# Fitting a helical minibinder to a nucleotidyltransferase domain

How can one small protein cover an oily patch while also satisfying the charges around it? That is the problem posed by this site on a nucleotidyltransferase domain-containing protein from Balneolales.

Target sequence: MNIANLKTSKLEQACKEFQVKKLYVFGSAVRGAMSDKSDLDFLVEFDRKGYQGAFEQYMGFKQRLEEIYQRPVDLVTIKKIRNPIFQKEVDSSKTLIYAA

Starting binder: SKKLAKFVSAAARGNFDAILELFESRGFLVPKRIMRLFTRLQKASGNRKEVKKVLKEIKRVVIKAAKKYGISSSDPELKKIVKNLDKNIKELQ

The target offers a helix bearing Phe55, Tyr58 and Met59, beside a strand carrying Val76 and Thr77. Its Asp41, Glu56 and Asp74 supply negative charge, and its Arg48, Lys62 and Lys79 positive charge. The binder approaches with its first two helices and the loop between them.

All structures and outcomes here come from computation, with no experimental measurement. Each variant carries swaps in the binder and is compared with the template, the best design so far, which stays in place unless a variant scores above it.

## The target's helix and nearby acids

Problem: Binder Phe16 packs against the target's Ala54, Phe55 and Tyr58, and binder Met35 against its Tyr58 and Thr77. What does F16Y + M35D do?

Solution: The variant scores far below the template, with no reliable placement on the target. Burying a hydroxyl or a carboxylate in oily surroundings is probably costly, though either swap could be responsible.

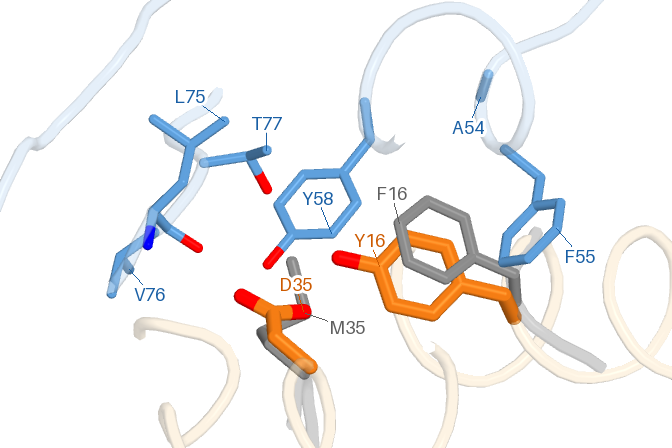
F16Y + M35D laid onto the template's pose near target Phe55, Tyr58 and Thr77, with old side chains gray, new ones orange and target residues blue. Throughout, dashed lines are the polar contacts of just the one model drawn; the discussion ignores those that don't recur across predictions.

Problem: Binder Asp17 grazes the target's Ala54, while binder Arg36 forms a salt bridge with its Asp74. How does D17M + R36H fare?

Solution: It scores below the template. Met17 packs on target Ala54, but His36 finds no steady partner, and the binder shifts, breaking its Arg13 bridge to target Glu56. Histidine, shorter and mostly neutral, is probably a poor substitute beside an acid.

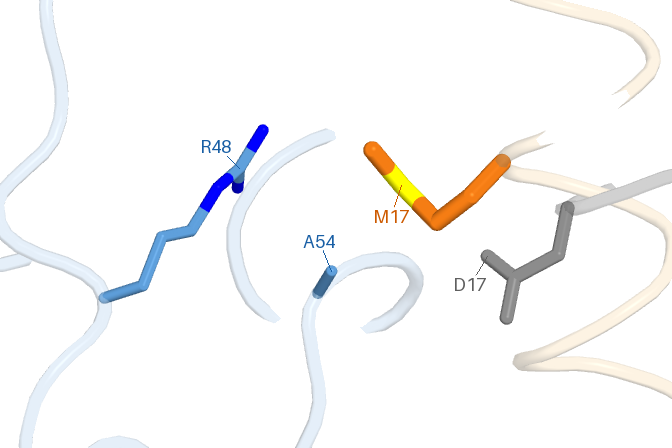
D17M near target Arg48 and Ala54.

Problem: Binder Arg13 and Arg36 pair with target Glu56 and Asp74, respectively. What follows from R13Y + R36K?

Solution: The score falls far below the template's, and no dependable pose emerges. Tyrosine removes one charge and lysine changes the reach of the other, so both bridges may suffer.

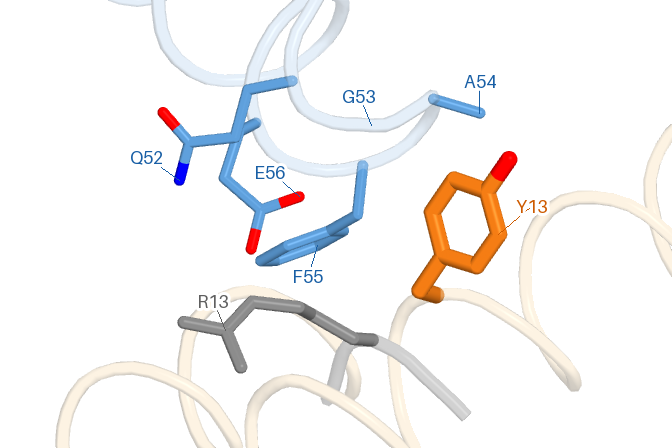
R13Y near target Phe55 and Glu56.

Problem: Binder Phe38 and Gln42 both lie against the target's Phe55, and Gln42 also meets its Met59. Where does F38Y + Q42Y land?

Solution: Below the template. The tyrosines keep those contacts, but binder Arg13 stops packing on target Glu56 and binder Leu29 leaves target Ile78. The extra bulk may nudge the binder out of register.

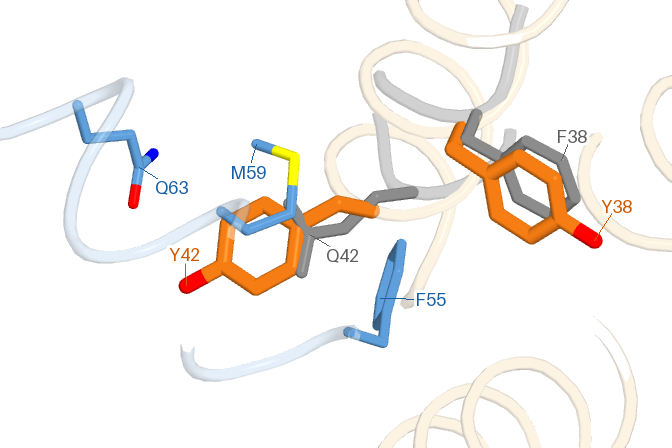
F38Y + Q42Y near target Phe55 and Met59.

Problem: Binder Met35 rests on target Tyr58 and Thr77, and binder Gln42 on target Phe55 and Met59. What about M35F + Q42M?

Solution: This variant scores above the template and replaces it. Phe35 adds target Val76 to the old contacts, while Met42 packs on target Phe55. The broad ring plausibly fills the space between helix and strand, though the two swaps share the credit.

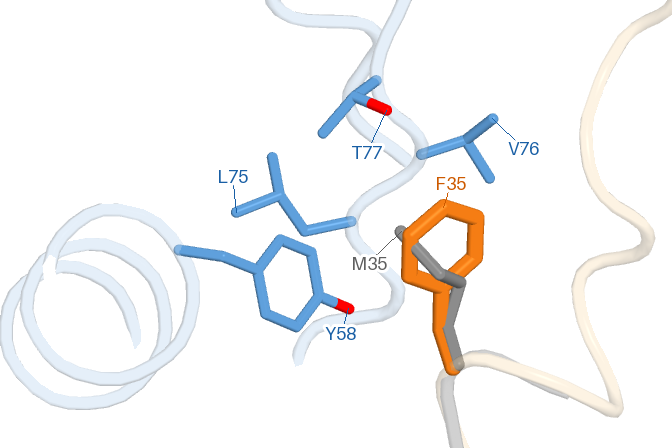
M35F near target Tyr58, Val76 and Thr77.

## The strand, the loops and their surroundings

Problem: Binder Phe16 covers target Ala54, Phe55 and Tyr58, whereas binder Glu21 only brushes target Lys79. How does F16M + E21W compare?

Solution: It scores below the template. Trp21 reaches the target's Tyr51 and binder Asp17 gains backbone hydrogen bonds, but Met16 loses target Ala54. New contacts at the rim may not repay thinner central packing.

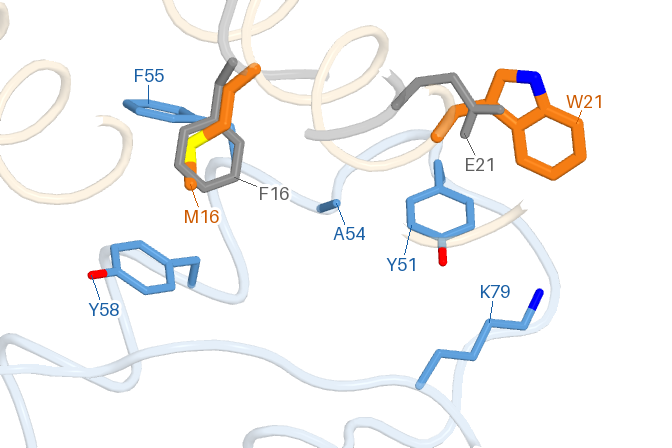
F16M + E21W near target Tyr51, Ala54, Phe55 and Tyr58.

Problem: Binder Glu24 hydrogen-bonds to target Thr77 and leans on Lys79, and binder Phe35 spans target Tyr58, Val76 and Thr77. What happens when both shrink in E24D + F35L?

Solution: The result scores below the template. Asp24 bonds to the backbone of target Lys79 instead, Leu35 keeps only target Tyr58, and binder Lys32 loses target Asp74. Both replacements seem too short to reach Thr77.

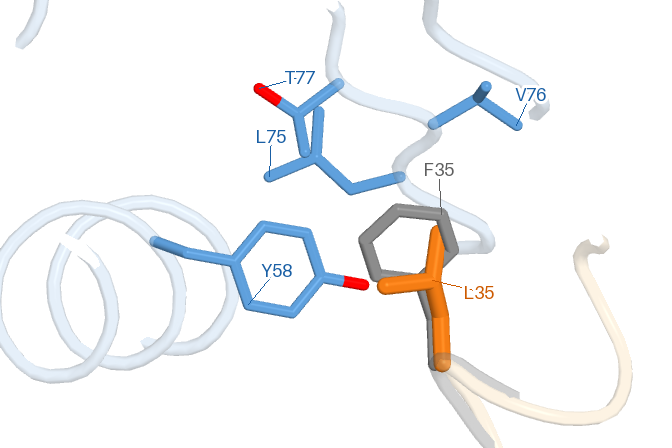
F35L near target Tyr58, Val76 and Thr77.

Problem: Binder Asp17 skims target Ala54 and Phe55, and the binder's loop residue Leu29 skims target Leu43, Thr77 and Ile78. What does D17N + L29M bring?

Solution: Scoring above the template, it becomes the new one. Asn17 hydrogen-bonds to the backbone of target Phe55, and Met29 reaches target Phe86. Binder Leu20 and Thr39 also settle against target Arg48 and Lys62, respectively. A neutral amide and a longer, flexible chain may each turn a near miss into a contact.

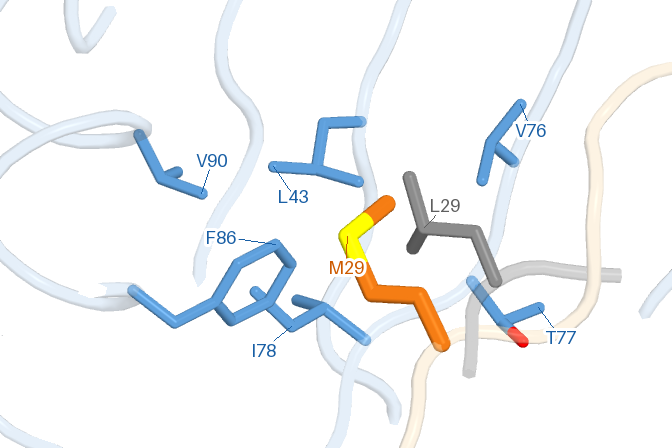
L29M near target Leu43, Ile78 and Phe86.

## The rim and the binder's outer positions

Problem: Binder Thr39 touches target Lys62, and binder Val51, in the third helix, has no steady target contact. Does T39D + V51A change anything?

Solution: It scores about level with the template and is not kept. Asp39 adds a salt bridge to target Lys62, and Ala51 stays out of contact. An exposed ion pair may barely repay the water it displaces.

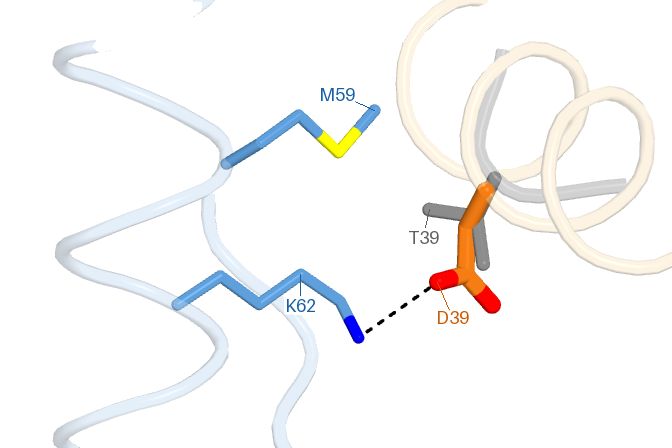
T39D near target Met59 and Lys62.

Problem: Neither Lys6 nor Ile63 of the binder has a lasting hold on the target. How does K6R + I63K score?

Solution: Much the same as the template, which stays. Neither new side chain engages the target, which probably explains the tie, although binder Leu20 slips off target Arg48.

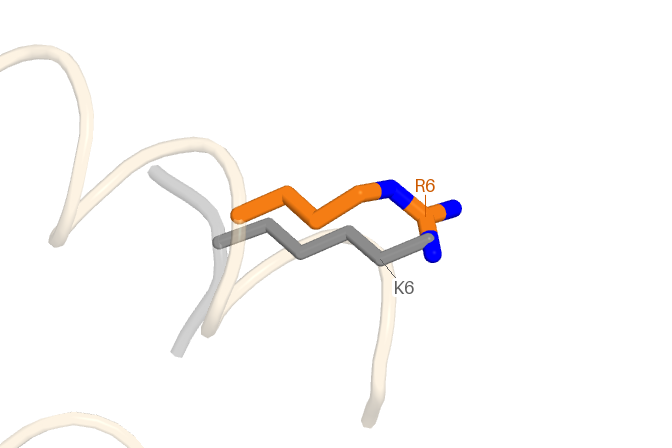
K6R, with no target residue close enough to be drawn.

## Along the binder's two contact helices

Problem: Binder Leu20 packs on target Arg48. Binder Glu24 now forms a salt bridge with that arginine, besides meeting target Thr77 and Lys79. What comes of L20A + E24A?

Solution: It scores far below the template, and the binder cannot be placed with confidence. Alanines offer neither bulk nor polar groups, suggesting that at least one of these side chains is an anchor.

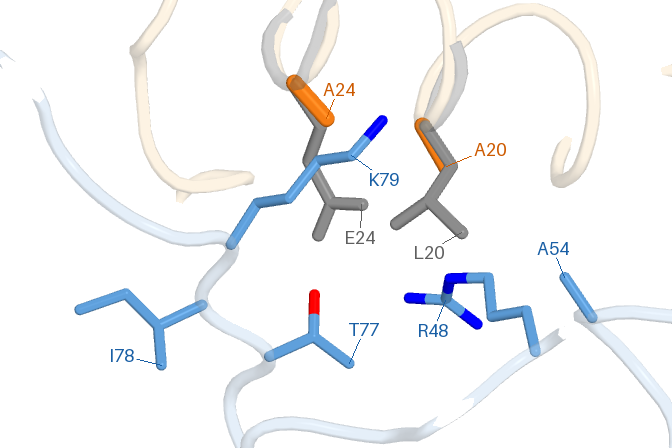
L20A + E24A laid onto the template's pose near target Arg48, Thr77 and Lys79.

Problem: Binder Phe16 sits on target Ala54, Phe55 and Tyr58, and binder Leu20 on target Arg48. How does the all-hydrophobic F16M + L20I do?

Solution: Far below the template. Met16 trades target Ala54 for Met59, and Ile20 leaves target Arg48 for Ala54. Shape seems to matter here as well as oiliness.

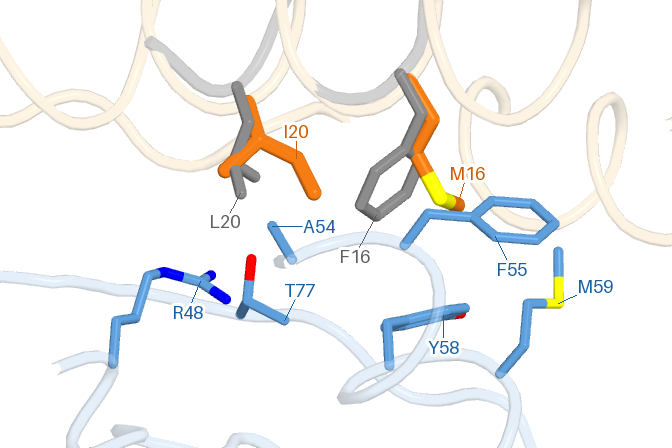
F16M + L20I near target Arg48, Ala54, Phe55 and Met59.

Problem: Binder Asn17 bonds to the backbone of target Phe55. Binder Lys32 bridges target Asp41 and Asp74 while lying on Val76. What is the effect of N17H + K32V?

Solution: The variant scores below the template. His17 makes no stable contact, and Val32 retains only target Val76. Leaving two acids without their positive partner is a likely cost, alongside the lost hydrogen bond.

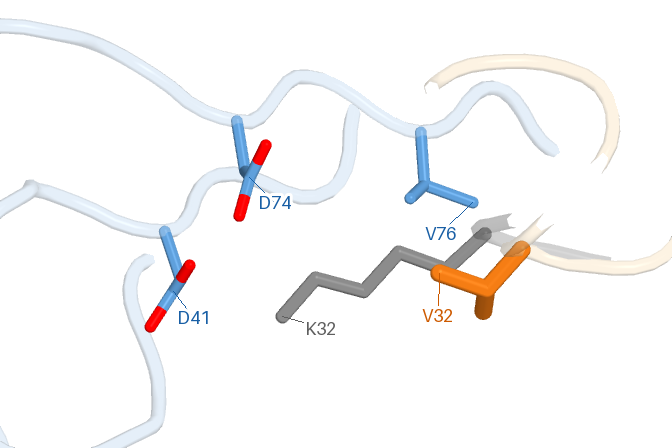
K32V near target Asp41, Asp74 and Val76.

Problem: Binder Arg13 packs on target Phe55 and pairs with Glu56, and binder Phe35 covers target Tyr58, Val76 and Thr77. Where does R13K + F35Y fall?

Solution: Its score is below the template's. Lys13 keeps the salt bridge and Tyr35 adds hydrogen bonds to target Thr77, but the binder's contacts with target Arg48 through Leu20, and with Lys62 through Thr39, disappear. The local contacts do not explain the drop.

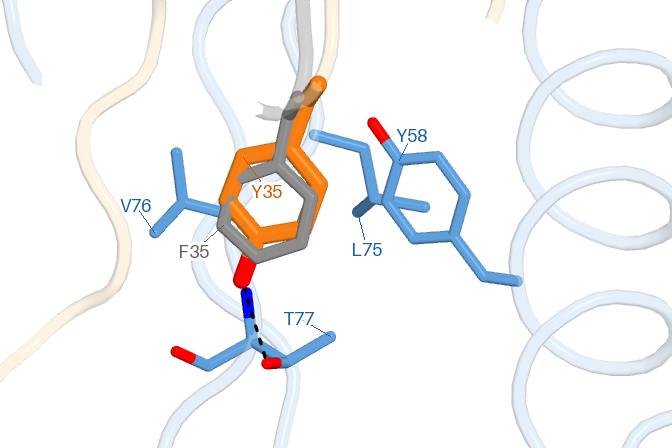
F35Y near target Tyr58, Val76 and Thr77.

Problem: Binder Leu20 and Glu24 both meet target Arg48, with Glu24 also reaching target Thr77 and Lys79. What does L20K + E24I do?

Solution: It scores far below the template and yields no trustworthy pose. Removing the acid and adding a lysine probably sets positive charge against the target's own.

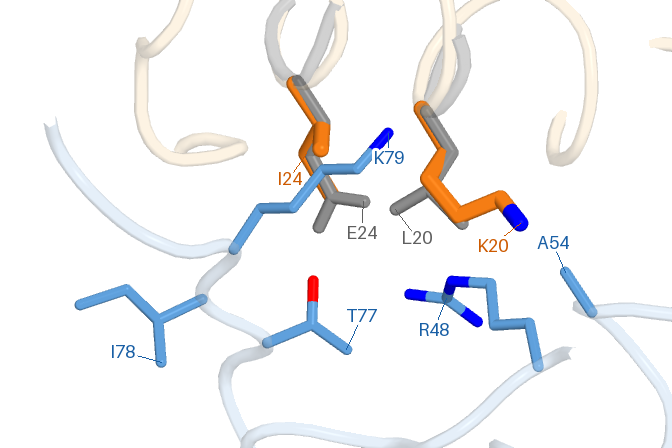
L20K + E24I laid onto the template's pose near target Arg48, Thr77 and Lys79.

Problem: Binder Phe16 contacts target Ala54, Phe55 and Tyr58, a turn away from binder Leu20 on target Arg48. How does F16Y + L20F fare?

Solution: The pair scores far below the template. Tyr16 keeps its neighbours, but Phe20 only grazes target Arg48 and Thr77. Binder Glu24 loses its bonds to both, and binder Asn17 its backbone bond. The larger side chains may crowd out these polar links.

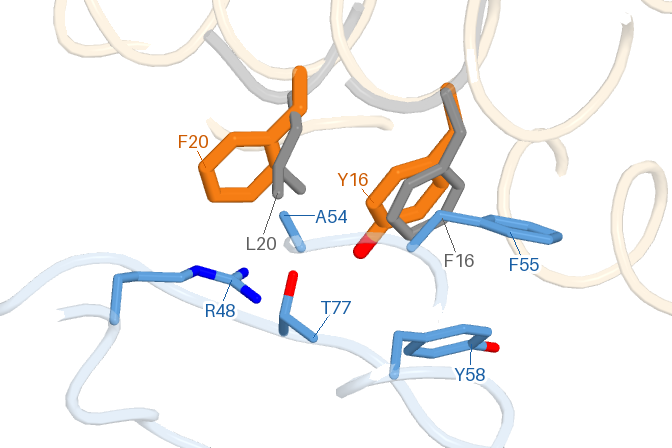
F16Y + L20F near target Arg48, Phe55, Tyr58 and Thr77.

## Around the target's phenylalanines

Problem: Binder Ala12 rests on target Phe55, and binder Met29 on target Phe86. What follows from A12E + M29I?

Solution: A score far below the template's. Ile29 keeps target Phe86 and adds Ile78. Glu12 still touches target Phe55, but binder Arg13 and Asn17 both lose that residue. A larger, charged group against the ring may pry this end loose.

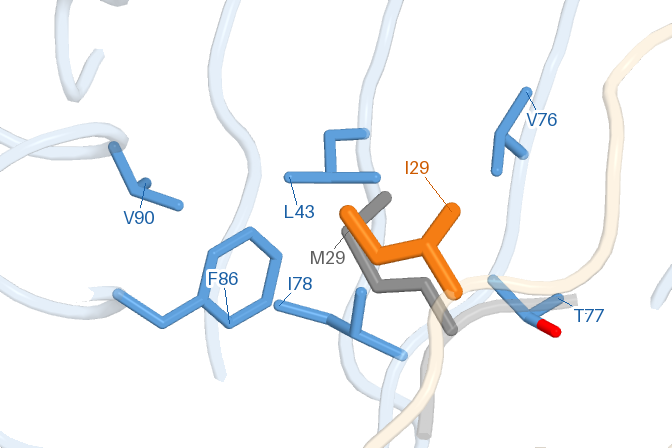
M29I near target Ile78 and Phe86.

Problem: Binder Ala12 meets target Phe55, and binder Phe35 meets target Tyr58, Val76 and Thr77. How does A12I + F35V compare?

Solution: This variant scores far below the template. Ile12 still touches target Phe55, but the pose shifts, Val35 trades the target's strand for Met59, and binder Arg13 loses target Glu56. Added bulk at one spot and a gap at another could tilt the binder.

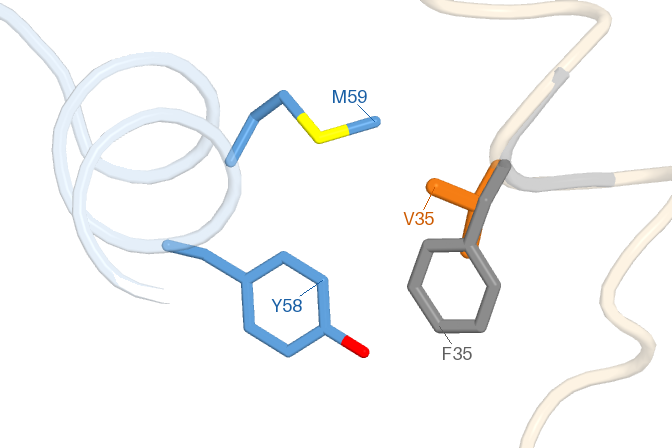
F35V near target Tyr58 and Met59, with the old binder laid onto the new pose.

## What this target wants

The best design carries D17N + L29M + M35F + Q42M. It scores far above the starting binder, and its interface is predicted with confidence.

Final binder: SKKLAKFVSAAARGNFNAILELFESRGFMVPKRIFRLFTRLMKASGNRKEVKKVLKEIKRVVIKAAKKYGISSSDPELKKIVKNLDKNIKELQ

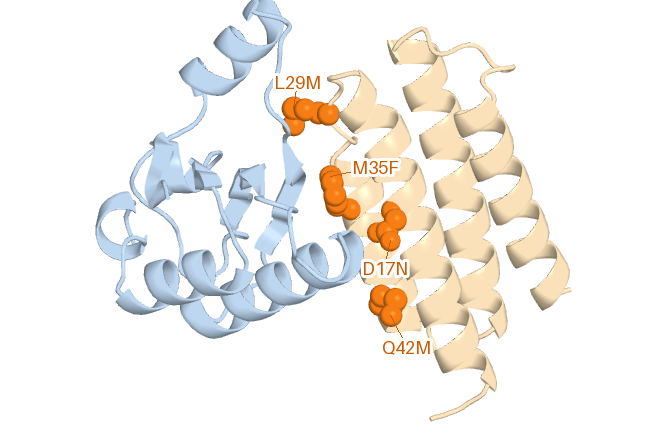
The whole final complex, with the target pale blue, the binder pale orange and side chains that differ from the start as orange spheres.

Because the swaps came in pairs, the preference at any single position remains an inference. The predictions favor a well-fitted hydrophobic centre: binder Phe16 on the target's Ala54, Phe55 and Tyr58, and binder Phe35 spanning its Tyr58, Val76 and Thr77. Around these, they favor a small Ala12 against target Phe55, Leu20 against target Arg48, and flexible methionines at binder positions 29 and 42, reaching target Phe86 and the Phe55 and Met59 patch.

At the edges, they favor matched polar groups: binder Arg13 for target Glu56, binder Lys32 and Arg36 for target Asp41 and Asp74, binder Glu24 for target Arg48 and Thr77, and binder Asn17 for the backbone of target Phe55. Binder positions 6, 39, 51 and 63 appear tolerant of the swaps tried.

The predictions argue against removing those charges, enlarging position 12, reshaping position 20, or giving either central phenylalanine a smaller or more polar replacement.